# An antibody Fv against a helix-turn-helix protein

The starting design is an antibody Fv, with heavy (HC) and light (LC) variable domains, set against a DNA-binding helix-turn-helix protein from the Terrabacteria group.

Target: MDYRTYKMKTFAEKPEVRAEYEQLGPQYEAICAAIESRKAAGLTQKQLAEKMGTAQANISRFENGNSNPSLEFLQKMAACMGKTLHVSFE

Starting design: VH: EVHLLESGGNLVQPGGSLRLSCAASGFTRFTPGMSWVRQAPGKGLEWVSGVDPPGYLTDYADAVKGRFTITRDNSKNTLYLQMNSLRAEDTAIYYCAKHNLLLPEPLFDSWGQGTLVTVSS VL: DIQMTQSPSSLSASVGDRVTITCQASQDISHDLAWYQQKPGKAPELRIYDADNLHTGVPSRFSGSGSGTDFTFTISSLQPEDIATYYCQQYKYFPATFGPGTKVDIK

Folding the sequences together gives this model.
Amino acid sequence: MDYRTYKMKTFAEKPEVRAEYEQLGPQYEAICAAIESRKAAGLTQKQLAEKMGTAQANISRFENGNSNPSLEFLQKMAACMGKTLHVSFE
Amino acid sequence: EVHLLESGGNLVQPGGSLRLSCAASGFTRFTPGMSWVRQAPGKGLEWVSGVDPPGYLTDYADAVKGRFTITRDNSKNTLYLQMNSLRAEDTAIYYCAKHNLLLPEPLFDSWGQGTLVTVSS
Amino acid sequence: DIQMTQSPSSLSASVGDRVTITCQASQDISHDLAWYQQKPGKAPELRIYDADNLHTGVPSRFSGSGSGTDFTFTISSLQPEDIATYYCQQYKYFPATFGPGTKVDIK
């Protein structure tokens, strides 16, 4: 079983674990979604950076939680992975 | 930046118990997953056990399942490994290793210096 | 479990030589491969992740390539401080597994 599938199965089976991860906030959620989308697209950080026209270090700092990216950065990242960025306030 | 320091390694007889600790500092805003990785003398690296950021999800290598228990105390930034029913083949340096915070996969981007566990009569 | 193999098991080279180490996975692991450097008496250190990405602070003489089952780690110009054992590791499938290591020495 790959680790990504294991994590998704665990969230489905243990809502208390999901709740703990959700309390980390929208930055954590965005980073995790971006990593999962990049890996699903079969892209390395370097390959994604090339598609975005940016340095690989910028992807690395974002994915490691060491930067707070602009909405423009996230929108471009989503587009380069064939995704659309949606934002909502609830 | 990230600093990991293991302790608790000792000489113990077969069937004995030990508890290892790993004191952590320098985590950013997100608490990471953690693992224990061991290395027998003159041998390669072997993953032993891992725990997720909250401490609810634990995993074990088959060789230690049922004998070892991983726990963490996030209020103290400390990782533990309780080792019971120790065997000679458990003799190794035990490393505390930090997962890359935001990958689900156990990529180890920081390591402690290790603590030596010796199991012999 | 995913078996990882490495070649060669050891090598000796001169300062300035190009050094190449290979790693093979028993199943397709995509790009989920790391390379660690372990200097004698020290803990391992991450050098390459995602098969081809240099970890922060790693000298540019180190590089990685490959995907699927076949991976390569290269030191373009070997330096004395590069004496170490190098391990590959897959992190796609549970449980994470390491290669047996490649010992690199200076002649």

Every structure and outcome here is a computational prediction, not a measurement. Numbering runs sequentially along each chain, and residues without HC or LC belong to the target.

The HC loops lie across target helices, reaching Y3, Y21, Y28 and I35. The LC forms salt bridges to R38 and K39, meets the stretch from T44 to K46, and hydrogen-bonds to the N-terminal backbone. Each round edits the parent, the best design so far.

## Round 1: HC F30I and HC Y56H

Are HC F30I and Y56H predicted to favour binding or disfavour it?

Result: Neither, it seems, so the parent stays. In CDR-H1, the smaller HC I30 keeps Q27 but loses the ring's packing against Y28 and G65. In CDR-H2, HC H56 rests on V17 and E20 as tyrosine did. The two effects cannot be separated.

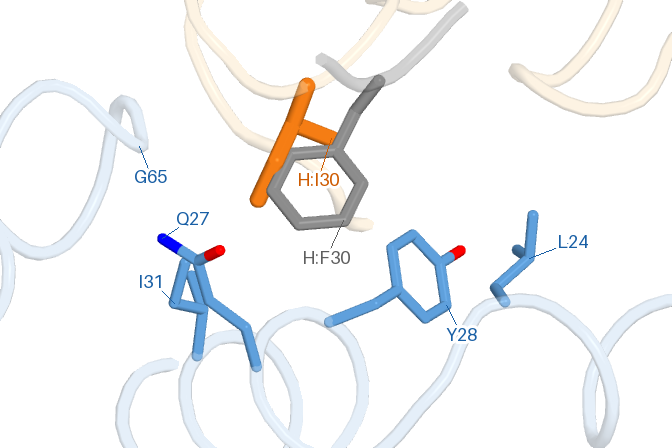
HC F30I near Q27, Y28 and G65, with the old side chain gray, the new one orange and target residues blue. Dashes in these pictures mark polar contacts in a single prediction; the text follows the consensus of the predictions, so the two can differ.

## Round 2: LC D52I and LC N53S

Is the variant with LC D52I and N53S predicted to improve on the parent?

Result: No, it is roughly equal and is not kept. In CDR-L2, LC I52 lies against T44 and K46 like the aspartate, but cannot hydrogen-bond through its side chain. LC S53 only grazes K46 and Q56, losing asparagine's bond to the K46 backbone.

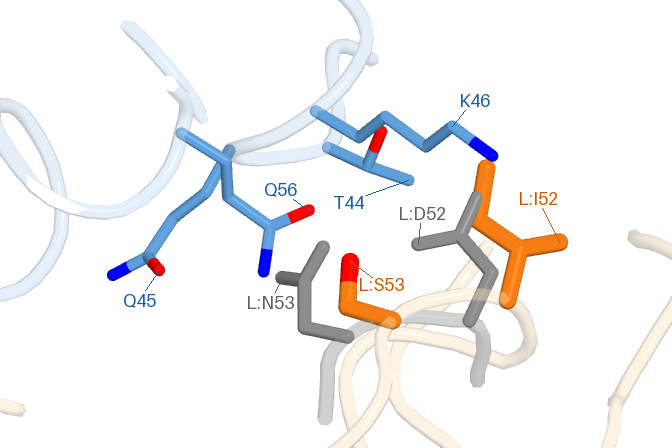
LC D52I and N53S beside T44, K46 and Q56.

## Round 3: LC N53S

If we introduce LC N53S alone, should we expect improvement?

Result: Yes, improvement is expected, and this becomes the parent. Serine keeps the bond to the K46 backbone while giving up packing on Q56. The LC L54 backbone now bonds to Q56, though LC Y49 loses its bond to S60. A shorter polar side chain may let the loop settle better, a benefit LC D52I apparently cancelled.

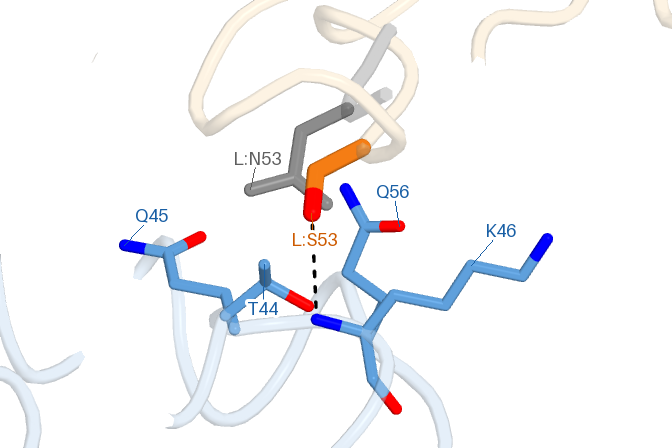
LC N53S beside K46 and Q56.

## Round 4: HC N100A

Does HC N100A help or hinder predicted binding?

Result: Neither, apparently, and the parent stands. Alanine removes a CDR-H3 hydrogen bond to N64, while HC P104 gains contact with Y3. The bond may be worth little, perhaps because water can replace it.

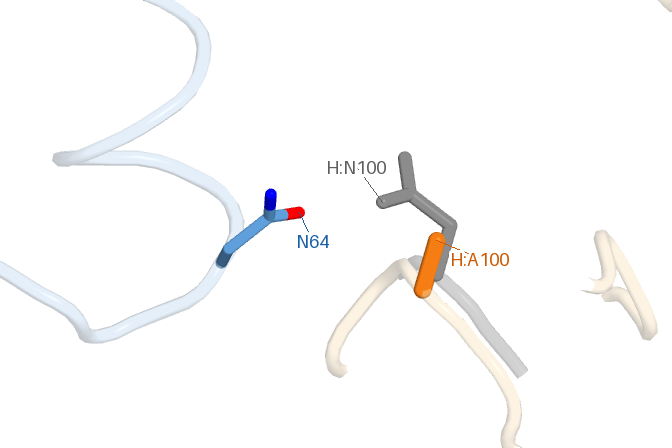
HC N100A next to N64.

## Round 5: HC Y56W

Is HC Y56W predicted to be an advance on the parent?

Result: No, they are about level, so tyrosine stays. Tryptophan retains V17 and E20 and extends to E16. Extra ring surface against a charged residue seems to add little.

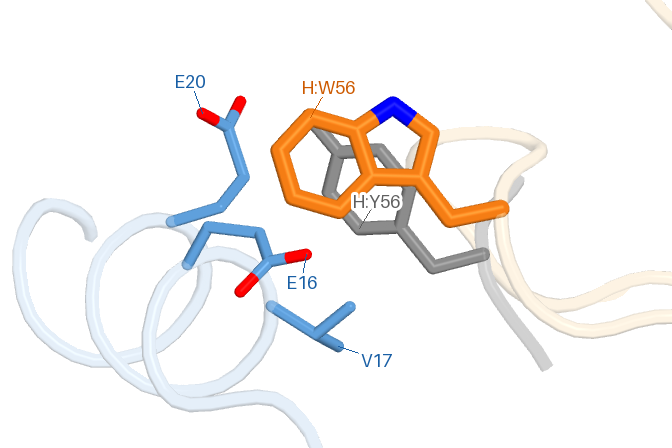
HC Y56W against E16, V17 and E20.

## Round 6: LC D50E and LC D52T

Should we expect a better binder from LC D50E with D52T?

Result: No, expect a decline; both are dropped. LC E50 preserves the R38 salt bridge and Q45 backbone bond. LC T52, however, loses the parent's hydrogen bond to T44 and scarcely reaches K46. LC S53 switches its bond from K46 to Q56, displacing that of LC L54. Either edit could be disturbing this polar network.

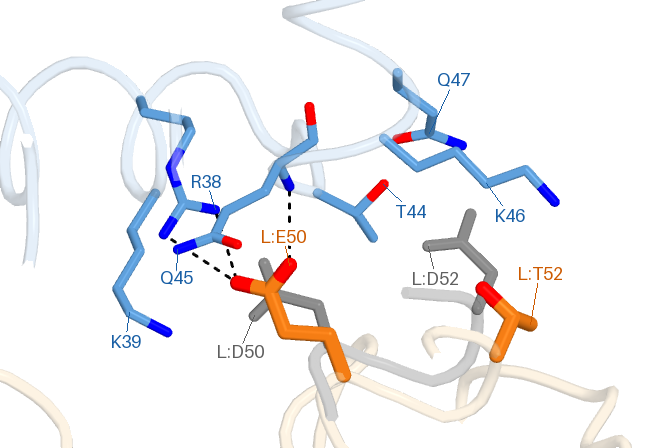
LC D50E and D52T near R38, T44, Q45 and K46.

## Round 7: HC L103M and LC D32M

Do HC L103M and LC D32M favour binding in the model?

Result: They disfavour it and are discarded. HC M103 packs on I35 just as leucine did. In CDR-L1, LC M32 still touches K39 but cannot pair with its charge. The lost salt bridge is the likelier cause, though it is not tested alone.

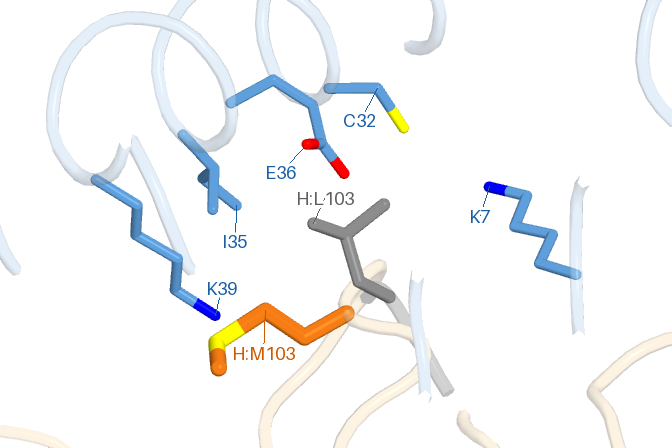
HC L103M near I35 and E36.

## Round 8: HC E105S

Is the HC E105S variant predicted to surpass the parent?

Result: No, it is roughly equal, and glutamate stays. Serine keeps this CDR-H3 position against Y3 but forfeits the parent's salt bridge to R4, which therefore looks dispensable.

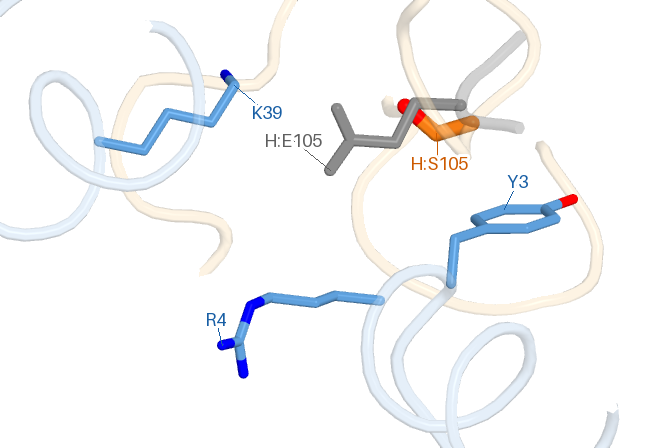
HC E105S near Y3, R4 and K39.

## Round 9: HC P54L

If we introduce HC P54L, should the binder improve?

Result: Yes, improvement is expected, and the edit is carried forward. In the parent, this CDR-H2 proline packs only on Y21. Leucine covers E20 too and adds a backbone hydrogen bond to Y21. Its longer side chain and the backbone NH that proline lacks could both contribute.

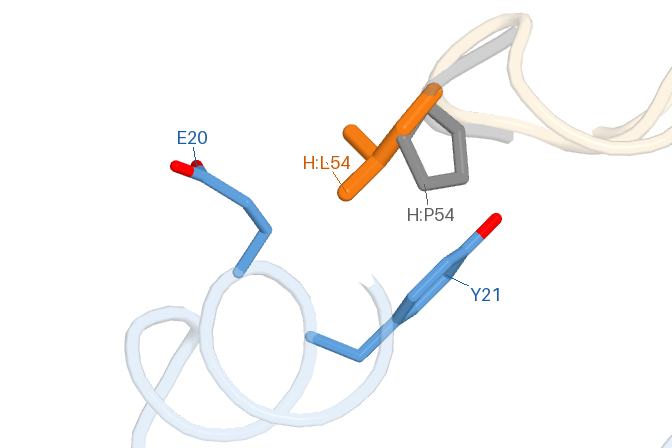
HC P54L against E20 and Y21.

## Round 10: LC S53D and LC Y93F

Are LC S53D and Y93F predicted to favour binding or disfavour it?

Result: They disfavour it, so neither is kept. LC D53 bonds to the backbone of both Q45 and K46, while LC F93, in CDR-L3, keeps D2 but loses M1. Another negative charge beside LC D50 and D52 may be costly, but either edit could be responsible.

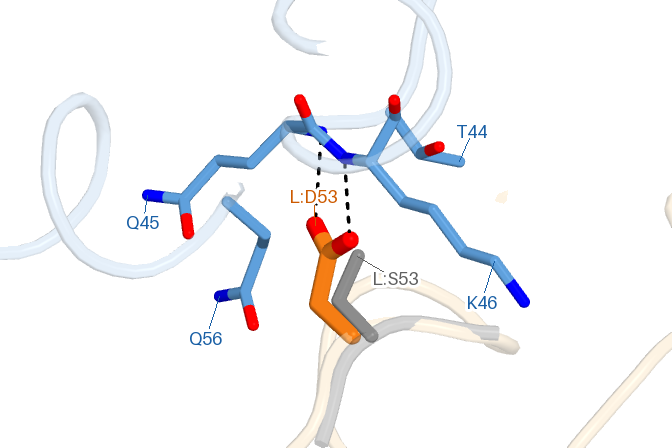
LC S53D beside Q45 and K46.

## Round 11: HC L57K

Is HC L57K a predicted improvement on the parent?

Result: No, it is about equal and is set aside. Lysine keeps this CDR-H2 position on T10 and adds packing and a hydrogen bond to Y6. The cost of pulling its charge from water may offset those gains.

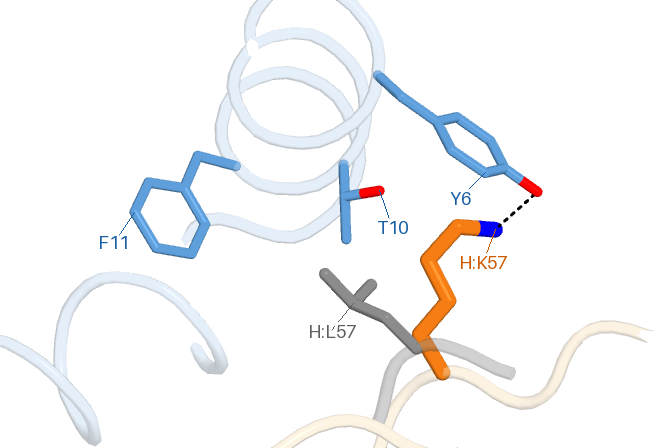
HC L57K near Y6 and T10.

## Round 12: LC S53L

With LC S53L, should we expect a better binder?

Result: No, expect a large decline; serine stays. Leucine packs on Q45 and Q56 but cannot bond to the K46 backbone. LC Y49 loses its Q45 packing and Q56 bond, though it regains S60. Hydrophobic bulk seems to crowd this polar site.

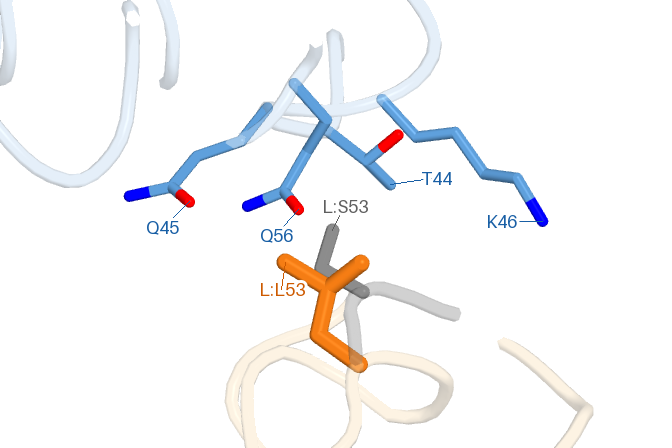
LC S53L among Q45, K46 and Q56.

## Round 13: LC S53P and LC K92S

Do LC S53P and K92S help or hinder predicted binding?

Result: They hinder it greatly and are dropped. LC S92 retains the CDR-L3 backbone bond to Y3. LC P53 touches T44, K46 and Q56 but loses serine's hydrogen bond. LC D50 and D52 lose their bonds to Q45 and T44, although LC D52 gains a K46 salt bridge. Proline plausibly distorts the loop, but it is not tested alone.

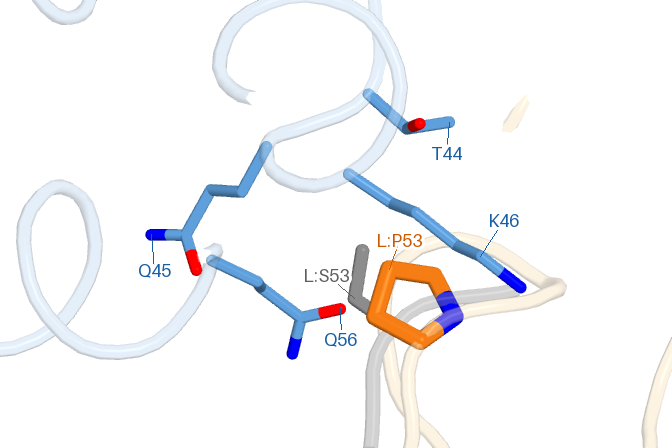
LC S53P among T44, Q45, K46 and Q56.

## Round 14: HC E105Y

Is HC E105Y predicted to outperform the parent?

Result: No, they are roughly equal, and the parent stands. Tyrosine keeps Y3 and loses R4, while HC L103 picks up C32. As with serine, the charge here seems optional.

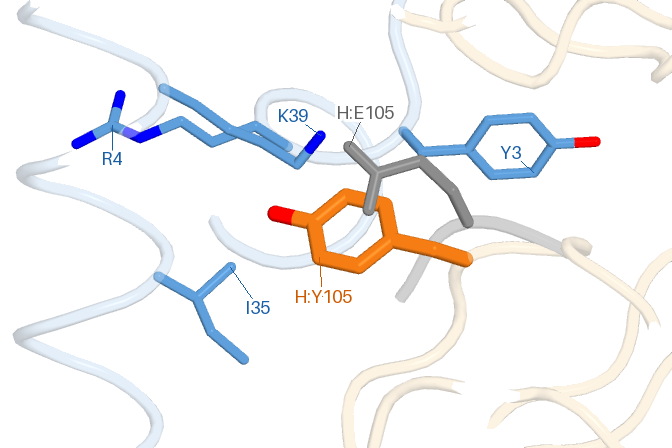
HC E105Y near Y3, R4 and K39.

## Round 15: LC Y49L and LC Y91F

If we introduce LC Y49L and Y91F, should we expect improvement?

Result: No, expect no meaningful change; neither is kept. In the framework, LC L49 still packs on Q45 but lacks tyrosine's bonds to Q45 and Q56. LC residue 91 stays marginal to Y3 and K39. Those bonds may matter little, or new HC contacts with Y6 and I35 may compensate.

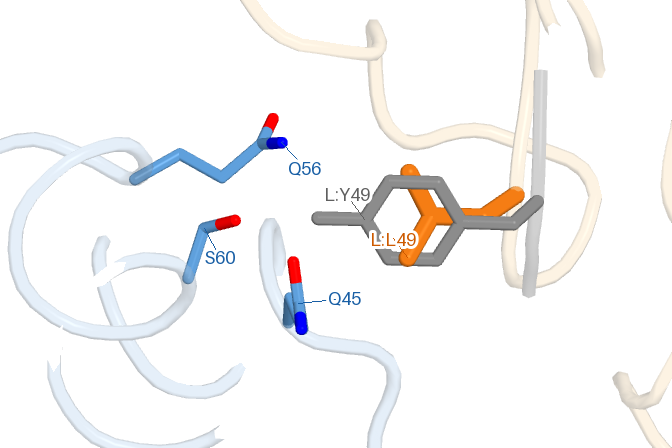
LC Y49L near Q45, Q56 and S60.

## Round 16: HC Y56H and HC P104Y

Are HC Y56H and P104Y predicted to favour binding or disfavour it?

Result: They favour it, and both are kept. HC H56 holds V17 and E20 and adds a hydrogen bond to E20. In CDR-H3, HC Y104 trades proline's contacts with R4 and K7 for the aromatic Y3 and Y6, while HC E105 lets go of R4. Ring packing is a plausible gain, but neither edit is isolated.

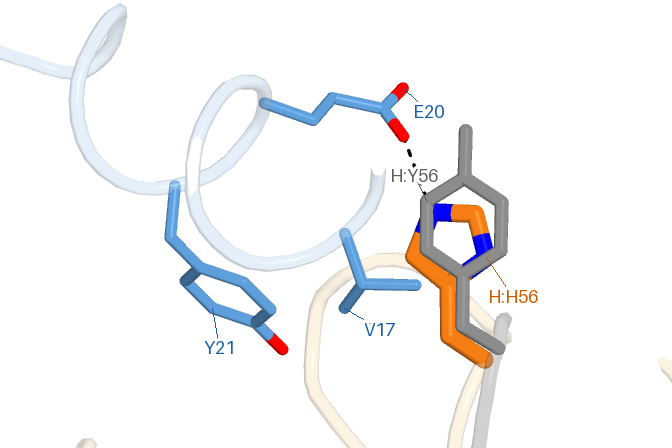
HC Y56H near V17, E20 and Y21.

## The final design

The best design carries LC N53S and HC P54L, Y56H and P104Y. It is predicted to bind far better than the start, with a confidently modelled interface.

Final design: VH: EVHLLESGGNLVQPGGSLRLSCAASGFTRFTPGMSWVRQAPGKGLEWVSGVDPLGHLTDYADAVKGRFTITRDNSKNTLYLQMNSLRAEDTAIYYCAKHNLLLYEPLFDSWGQGTLVTVSS VL: DIQMTQSPSSLSASVGDRVTITCQASQDISHDLAWYQQKPGKAPELRIYDADSLHTGVPSRFSGSGSGTDFTFTISSLQPEDIATYYCQQYKYFPATFGPGTKVDIK

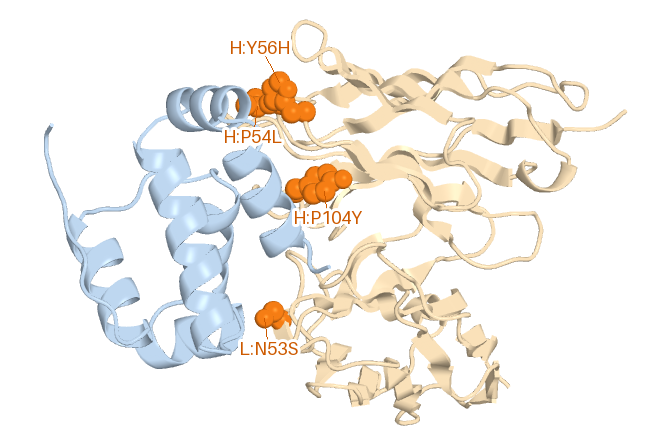
The final complex, target pale blue and binder pale orange, with side chains that differ from the start as orange spheres.

## What this target wants

Along the helices, the predictions favour leucine at HC 54 against E20 and Y21 and, as a pair, histidine at HC 56 with tyrosine at HC 104. Hydrophobic HC L102 and L103 cover Y28, I31 and I35, and the CDR-L3 backbone holds M1 and Y3, though the need for these contacts is untested. HC 57, 100 and 105 tolerate the substitutions tried.

Around R38, K39 and T44 to K46, the predictions favour keeping the aspartates at LC 32, 50 and 52, on evidence from paired edits, and a small, neutral hydrogen-bonding serine at LC 53. Avoid hydrophobic bulk at LC 53, and probably proline or negative charge too: extra contacts there do not appear to repay disturbing the loop.